User: The target is the zinc-dependent sulfurtransferase SufU: MDLSDIYTELIMEHNSSSRNKRHIDRPNMVLKGRNPSCGDEIEIELKVEDNVVKDAAFTGVGCAISQASTSMMIDLIKEKPVSEVEDLINTFLGMIKREITDDEKLEVLDEAAALKNISNMPARVKCAVLSWHTLDDGLKDKE
The starting nanobody, numbered sequentially, is: EVQLVESGGGVVQPGGSLRLSCVASRIKSKLLSMAWYRQTPGNQRDWLATIRRDGSAYYADSVKGRFTVSRDNAKNTVYLQMNSLRPEDTALYYCRDLVRGYWGQGTLVTVSS

This is the structural model for those sequences.
Amino acid sequence: MDLSDIYTELIMEHNSSSRNKRHIDRPNMVLKGRNPSCGDEIEIELKVEDNVVKDAAFTGVGCAISQASTSMMIDLIKEKPVSEVEDLINTFLGMIKREITDDEKLEVLDEAAALKNISNMPARVKCAVLSWHTLDDGLKDKE
Amino acid sequence: EVQLVESGGGVVQPGGSLRLSCVASRIKSKLLSMAWYRQTPGNQRDWLATIRRDGSAYYADSVKGRFTVSRDNAKNTVYLQMNSLRPEDTALYYCRDLVRGYWGQGTLVTVSS
């Protein structure tokens, strides 16, 4: 099985869709992330109410991997409590660092688990993690 | 290694309905995101619908409103309910494990009078 084919199709689907690349109505958190190495600049808008991410979306520019990873993250975090979102971020980053390798633990990432093998492409790791770090930093600043 | 087997294809008149099934076997963990595709001769496989681990679903514009994807995790099965079928829906239909990349062998749907 060629894992690059799976990867490419998911990346293409997320990049061709505008469902997560938009502005939301009345966001109460706006988080900016930048990766100077490859020119990625993303902005994540959130509506967080009662410690639940009610809505989320992103805008910006970047490589195909950073855009798709951000879109996958948006799909995963909507309608989730902030504590669960923090756990998802730690799981994703742990996966990319090869600190979490157990497939059962990675099931919670769903589509984003398909990015597991990006750790074999060091030049792409910063692209894949940009939005996740951006969200992590933003959520920790509210604590 | 995961095996995916589609079934439920057949011949149906325009306006008719079919329900396709995709049974997954040899899974050590739960089903994750699953998708349906179709292919006509001489063309690439076209994505139709995805159903995520949490049961949420999204669709290609060409089938939105006519096709519904659903899942039964107890049976390791994903379904595609196809309504209001048209001759252009004639194709070989595949399910796919989006995270692990496995394809089924396909089931043929023919819509003709």
Where is the site?

Model: It spans the target's helical residues Glu9, Leu10, Glu13, His14, Asp75, Glu107, Val108 and Glu111, and its loop residues Arg19, Lys78, Glu79, Lys80 and Asp110. Every structure, gain, loss and tie here is computed, not measured. Edited residues belong to the binder, their partners to the target.

User: Arg52 in CDR2 salt-bridges Asp75 near Arg19, and Val99 in CDR3 rests on Ala113. Would you expect Arg52→Lys + Val99→Ile to help engagement?

Model: No, it should hinder it greatly. No reliable pose emerges, so contacts cannot explain why such conservative edits fare badly. The start remains the incumbent.

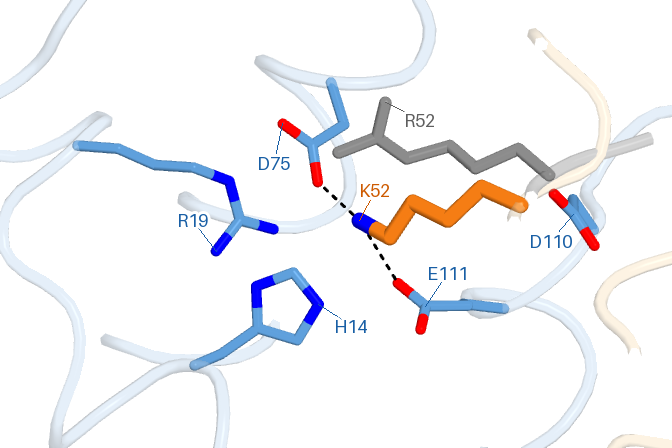
Arg52→Lys near Arg19 and Asp75, with old side chains gray, new ones orange and target residues blue. The close-ups each come from a single predicted structure, whose polar contacts are dashed; the text follows the consensus of the predictions, so the two can differ.

User: In CDR2, Ser56 has no steady partner, while Tyr58 hydrogen-bonds to Glu13 and Glu111. With Ser56→Arg + Tyr58→Arg, is binding tightened or loosened?

Model: Much tightened, the predictions say. Arg56 salt-bridges Glu79, and Arg58 pairs with Glu13 and Glu111, likely outweighing repulsion from Arg19. This mutant becomes the incumbent.

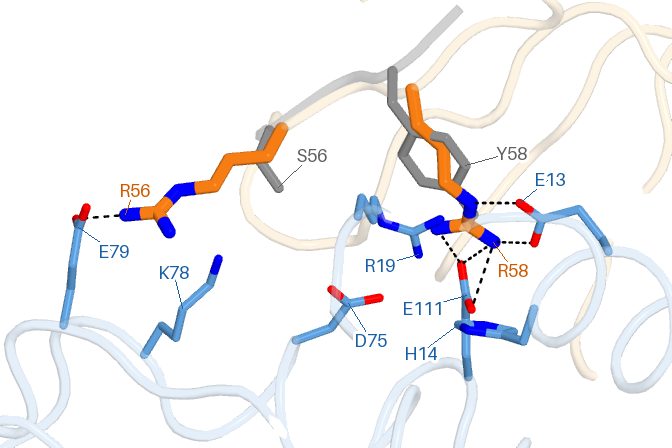
Ser56→Arg + Tyr58→Arg near Glu13, Glu79 and Glu111.

User: Ser33 in CDR1 hydrogen-bonds to Asp110 and Glu111, and Val99 lies against Ala113. Is binding diminished in the Ser33→Arg + Val99→Ile mutant?

Model: Yes, sharply, as modelled. The pose changes, with Arg33 reaching Glu9 and Glu13 and Ile99 meeting Leu10. Arginine may not fit the serine's niche, though Ile99 is also suspect.

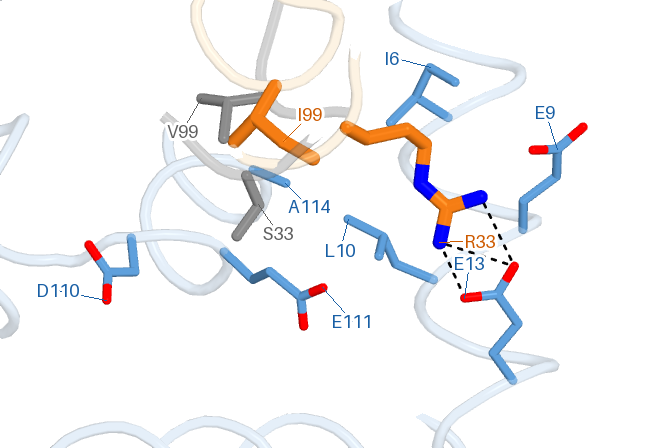
Ser33→Arg + Val99→Ile near Glu9, Leu10 and Glu13.

User: Arg53 in CDR2 lies against Glu107 and Asp110, and Arg58 pairs with Glu13 and Glu111. Should Arg53→Trp + Arg58→Tyr help?

Model: No, it should hurt badly, and no dependable pose is found. Tyr58 allowed a pose at the start, so bulky, uncharged Trp53 may be what disrupts it.

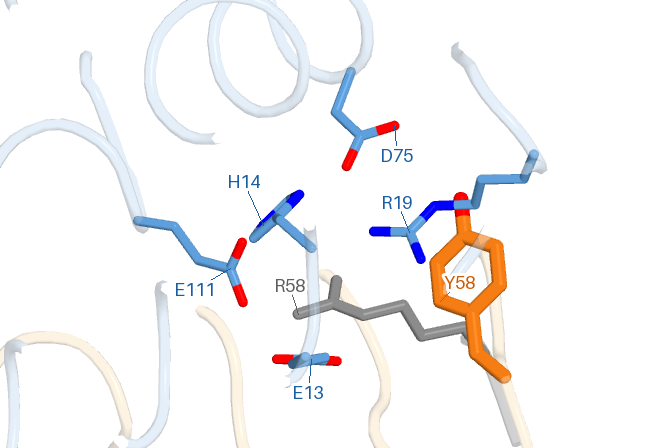
Arg58→Tyr near Glu13, Arg19 and Glu111.

User: Leu32 in CDR1 leans on Glu107, and Leu98 in CDR3 on Leu10. Does Leu32→Gly + Leu98→Arg tighten or loosen binding?

Model: It tightens predicted binding. Gly32 only grazes Asp110, but Arg98 salt-bridges Glu13 and Glu111, and the binder's Arg53 gains a hydrogen bond to Glu107's backbone. Better charge matching and extra room may both contribute. This is the new incumbent.

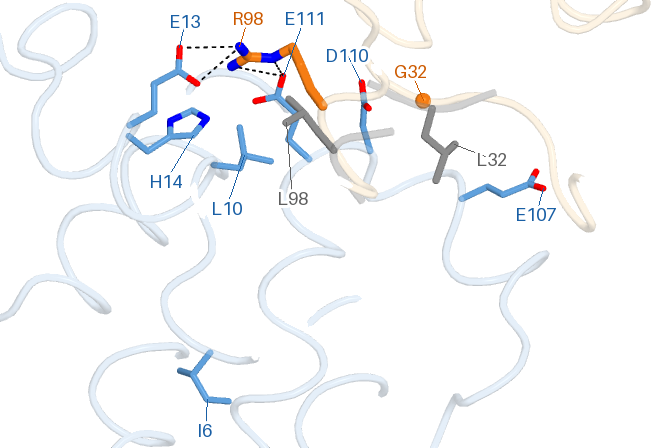
Leu32→Gly + Leu98→Arg near Glu13, Asp110 and Glu111.

User: Lys30 in CDR1 bonds to Glu107 through its backbone, Arg52 salt-bridges Asp75, Asp110 and Glu111, and Arg58 sits against Arg19. Does Lys30→Arg + Arg52→Met + Arg58→Val diminish binding?

Model: No, it is predicted to enhance it. Arg30 brushes Glu107, Met52 rests on Asp75, Val58 rests on Arg19, and the binder's framework Tyr37 gains a hydrogen bond to Glu13. Relieving repulsion at Arg19 plausibly helps offset the lost salt bridges. All three edits carry forward.

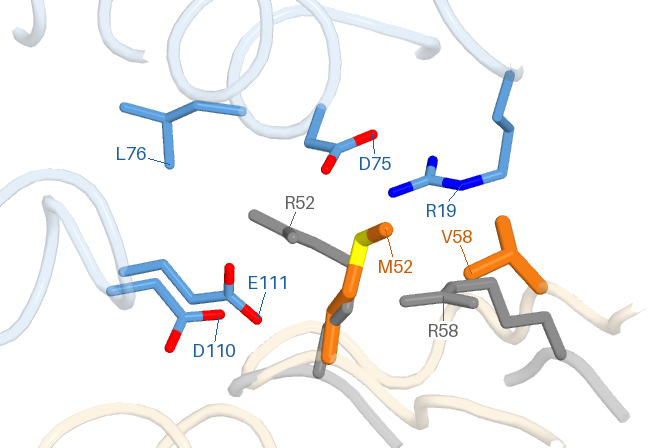
Arg52→Met + Arg58→Val near Arg19 and Asp75.

User: Arg53 contacts Glu107, Val108 and Asp110; Arg56 touches Lys78, Glu79 and Asp75's backbone; Gly101 in CDR3 is free. Would you expect Arg53→Tyr + Arg56→Gln + Gly101→Asn to help?

Model: No, engagement should suffer greatly. Gln56 bonds to Lys78's backbone and Asn101 to Glu9, but Tyr53 scarcely reaches Asp110. Losing Arg53's contacts and positive charge probably outweighs those additions.

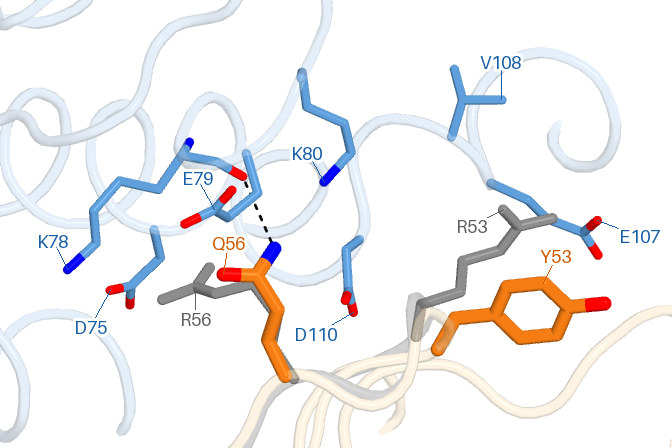
Arg53→Tyr + Arg56→Gln near Lys78, Glu107 and Asp110.

User: Arg53 holds Glu107's backbone, and Val99 now lies on Asp110 and Glu111. With Arg53→Gln + Val99→Gly, is binding tighter or looser?

Model: Looser, by the look of the model. Gln53 finds no lasting partner, Gly99 makes only glancing contacts, and the pose shifts. Both replacements may be too short to brace this acidic stretch.

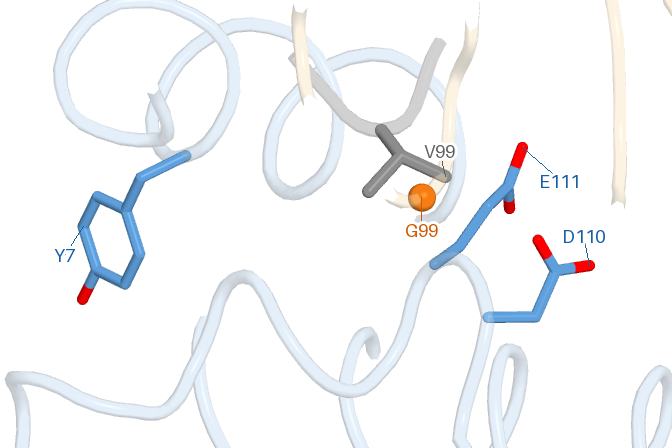
Val99→Gly near Asp110 and Glu111.

User: Asp54 in CDR2 salt-bridges Lys80, Arg56 lines Lys78 and Glu79, and Val99 covers Asp110 and Glu111. Is binding diminished with Asp54→Ser + Arg56→Trp + Val99→Arg?

Model: Yes, a steep drop is predicted, with no trustworthy pose. The lost charge pair or the added bulk could be responsible.

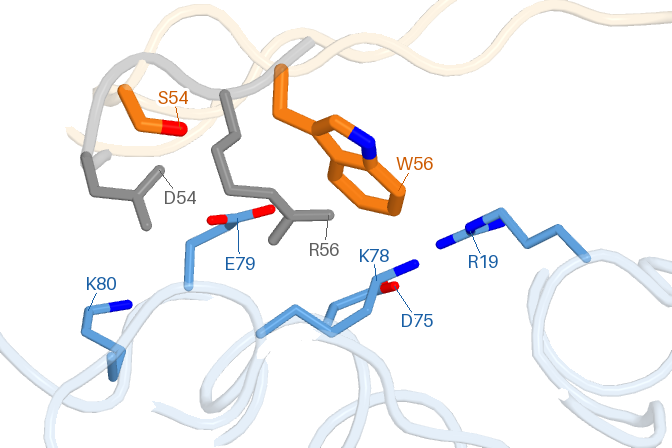
Asp54→Ser + Arg56→Trp near Lys78, Glu79 and Lys80.

User: Met52 rests on Asp75, whose backbone bonds to Arg56. Should Met52→Arg + Arg56→Tyr aid engagement?

Model: No, it should be a large setback. Arg52 bonds to the backbone of Asp75, Leu76 and Lys78 but nears positive Lys80. Tyr56 lies on Lys78 and Glu79, and the binder's Ser33 loses Glu111. Earlier incumbents tolerated Arg52, so Tyr56 or the combination seems the likelier cause.

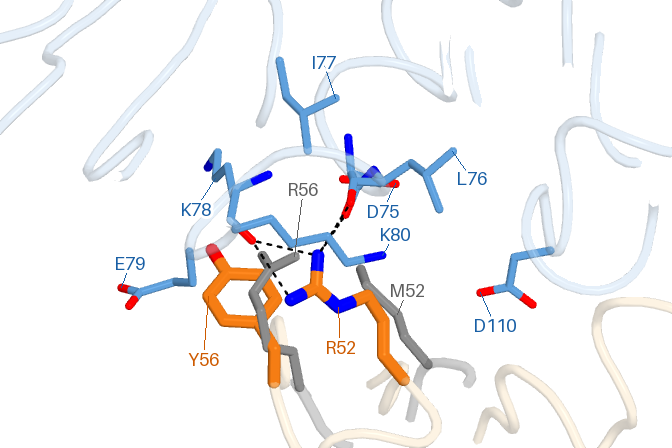
Met52→Arg + Arg56→Tyr near Asp75, Lys78 and Lys80.

User: Arg30 brushes Glu107, and Val58 sits against Arg19. Does Arg30→Trp + Val58→Leu tighten or loosen binding?

Model: Seemingly neither, in the predictions. Trp30 hydrogen-bonds to Asp103 and spreads across Glu104, Leu106 and Glu107, while Leu58 only skims Arg19 and Asp75. Burying acidic groups may cost what the packing earns. The incumbent stays.

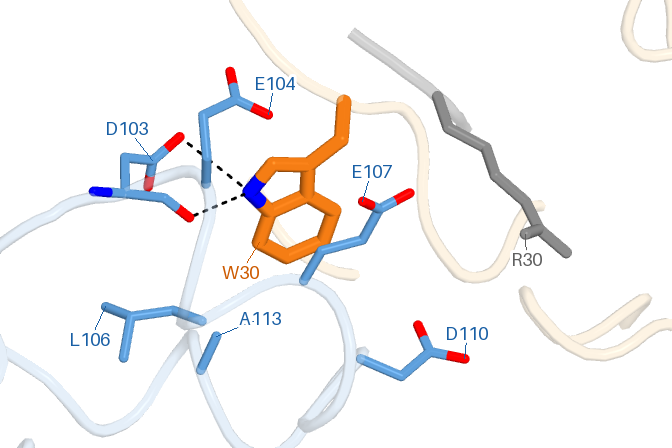
Arg30→Trp near Asp103, Leu106 and Glu107.

User: Ser33 hydrogen-bonds to Asp110 and Glu111, and Arg96 in CDR3 salt-bridges Glu9 and Glu13. Does Ser33→Ala + Arg96→Gln diminish binding?

Model: Yes, predicted binding falls heavily, and the pose is uncertain. Removing both the hydroxyl and the charge probably leaves these carboxylates poorly partnered.

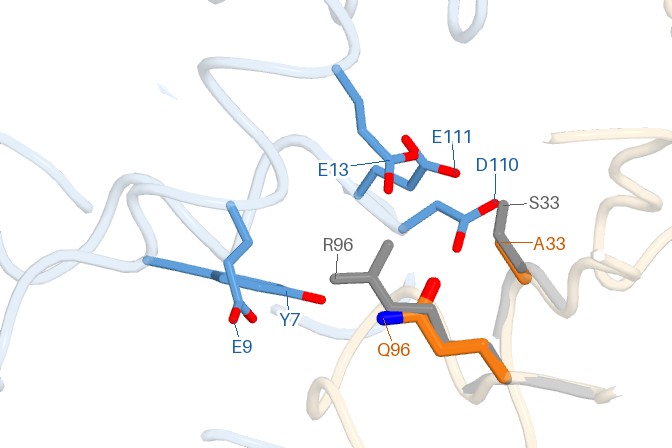
Ser33→Ala + Arg96→Gln laid onto the incumbent's pose, near Glu9, Glu13, Asp110 and Glu111.

User: Gly32 grazes Asp110, and Arg56 bonds to Asp75's backbone. Would you expect Gly32→Pro + Arg56→Tyr to help?

Model: No, it should hinder engagement severely. Pro32 still grazes Asp110 and Tyr56 hydrogen-bonds to Lys78, but the binder's Ser33, Arg53 and Arg96 lose polar contacts. Proline may distort CDR1, though Tyr56 has now appeared in two poor mutants.

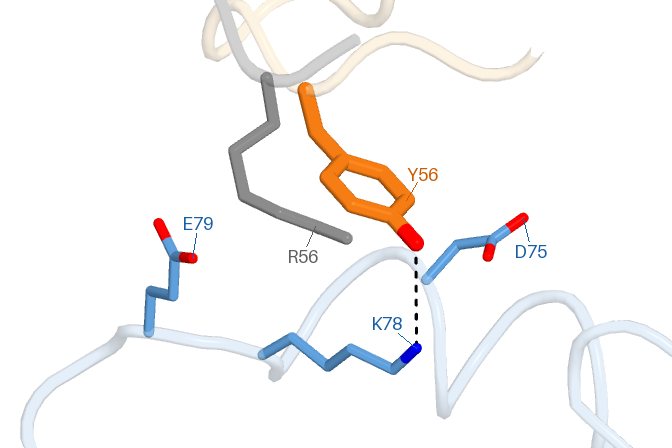
Arg56→Tyr near Asp75, Lys78 and Glu79.

User: Gly32 sits by Asp110, and Arg98 pairs with Glu13 and Glu111. With Gly32→His + Arg98→Val, is binding tightened or loosened?

Model: Greatly loosened, as computed, with no credible pose. This gives up Arg98's salt bridges and may crowd CDR1, but the two effects cannot be separated.

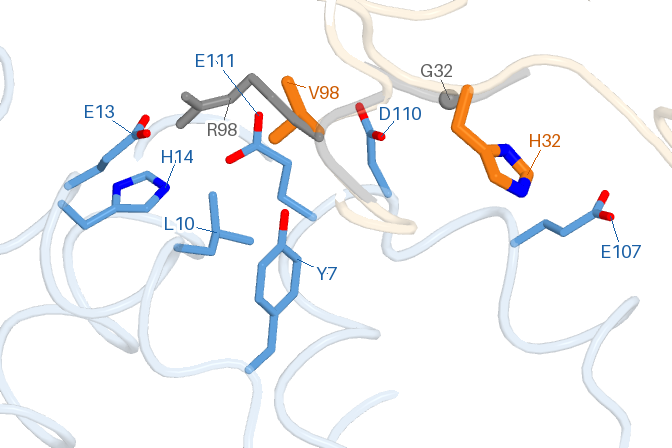
Gly32→His + Arg98→Val laid onto the incumbent's pose, near Glu13, Asp110 and Glu111.

User: Val58 touches Arg19, and Arg100 in CDR3 has no steady partner. Is binding diminished by Val58→Arg + Arg100→Gln?

Model: Yes, in the model. Gln100 just reaches Ile6, and Arg58 faces Arg19 without regaining its earlier salt bridges. With the binder's Arg98 serving those glutamates, Arg58 may bring mostly repulsion, though losing Arg100's charge could also matter.

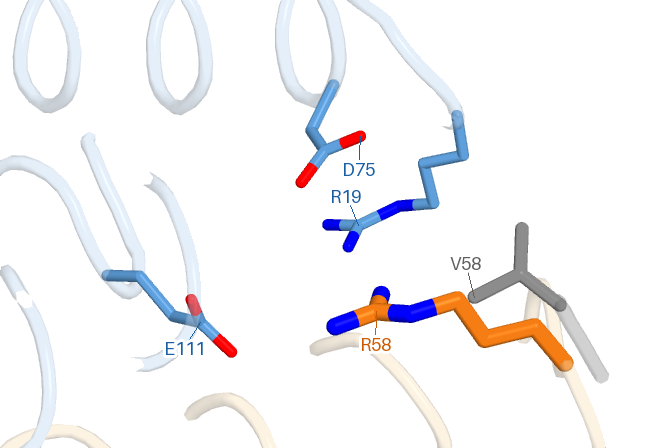
Val58→Arg near Arg19, Asp75 and Glu111.

User: Which design comes out best, and what does this target want?

Model: The best carries Lys30→Arg + Leu32→Gly + Arg52→Met + Ser56→Arg + Tyr58→Val + Leu98→Arg. It is predicted to bind far better than the start, with a confidently modelled interface: EVQLVESGGGVVQPGGSLRLSCVASRIKSRLGSMAWYRQTPGNQRDWLATIMRDGRAVYADSVKGRFTVSRDNAKNTVYLQMNSLRPEDTALYYCRDRVRGYWGQGTLVTVSS

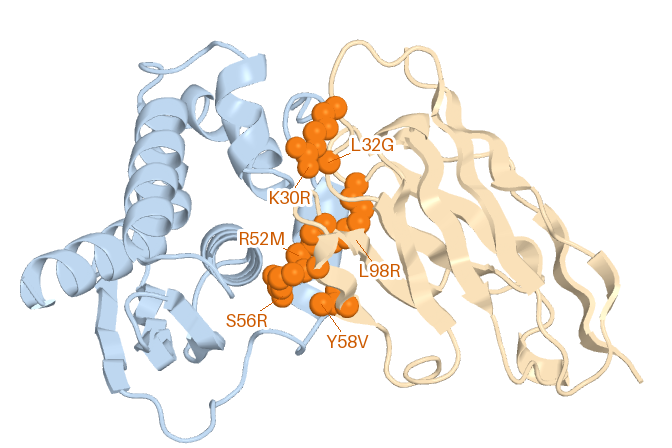
The final complex, target pale blue and binder pale orange, with side chains changed from the start as orange spheres.

Model: No edit appears alone, so individual roles are inferred. The predictions favor binder arginines at 96 and 98 against the target's Glu9, Glu13 and Glu111, at 53 along Glu107 to Asp110, and at 56 beside Lys78 and Glu79. They favor small, hydrogen-bonding Ser33 at Asp110 and Glu111, with Gly32 next to it, Val99 packed alongside and Tyr37 bonding to Glu13.

Toward the target's basic residues, they favor acidic Asp54 opposite Lys80 and, once Arg98 is present, uncharged side chains at 52 and 58. Position 30 appears tolerant. They disfavor replacing Arg53 or Ser33, putting aromatics at 56, and removing the charges at 96 and 98.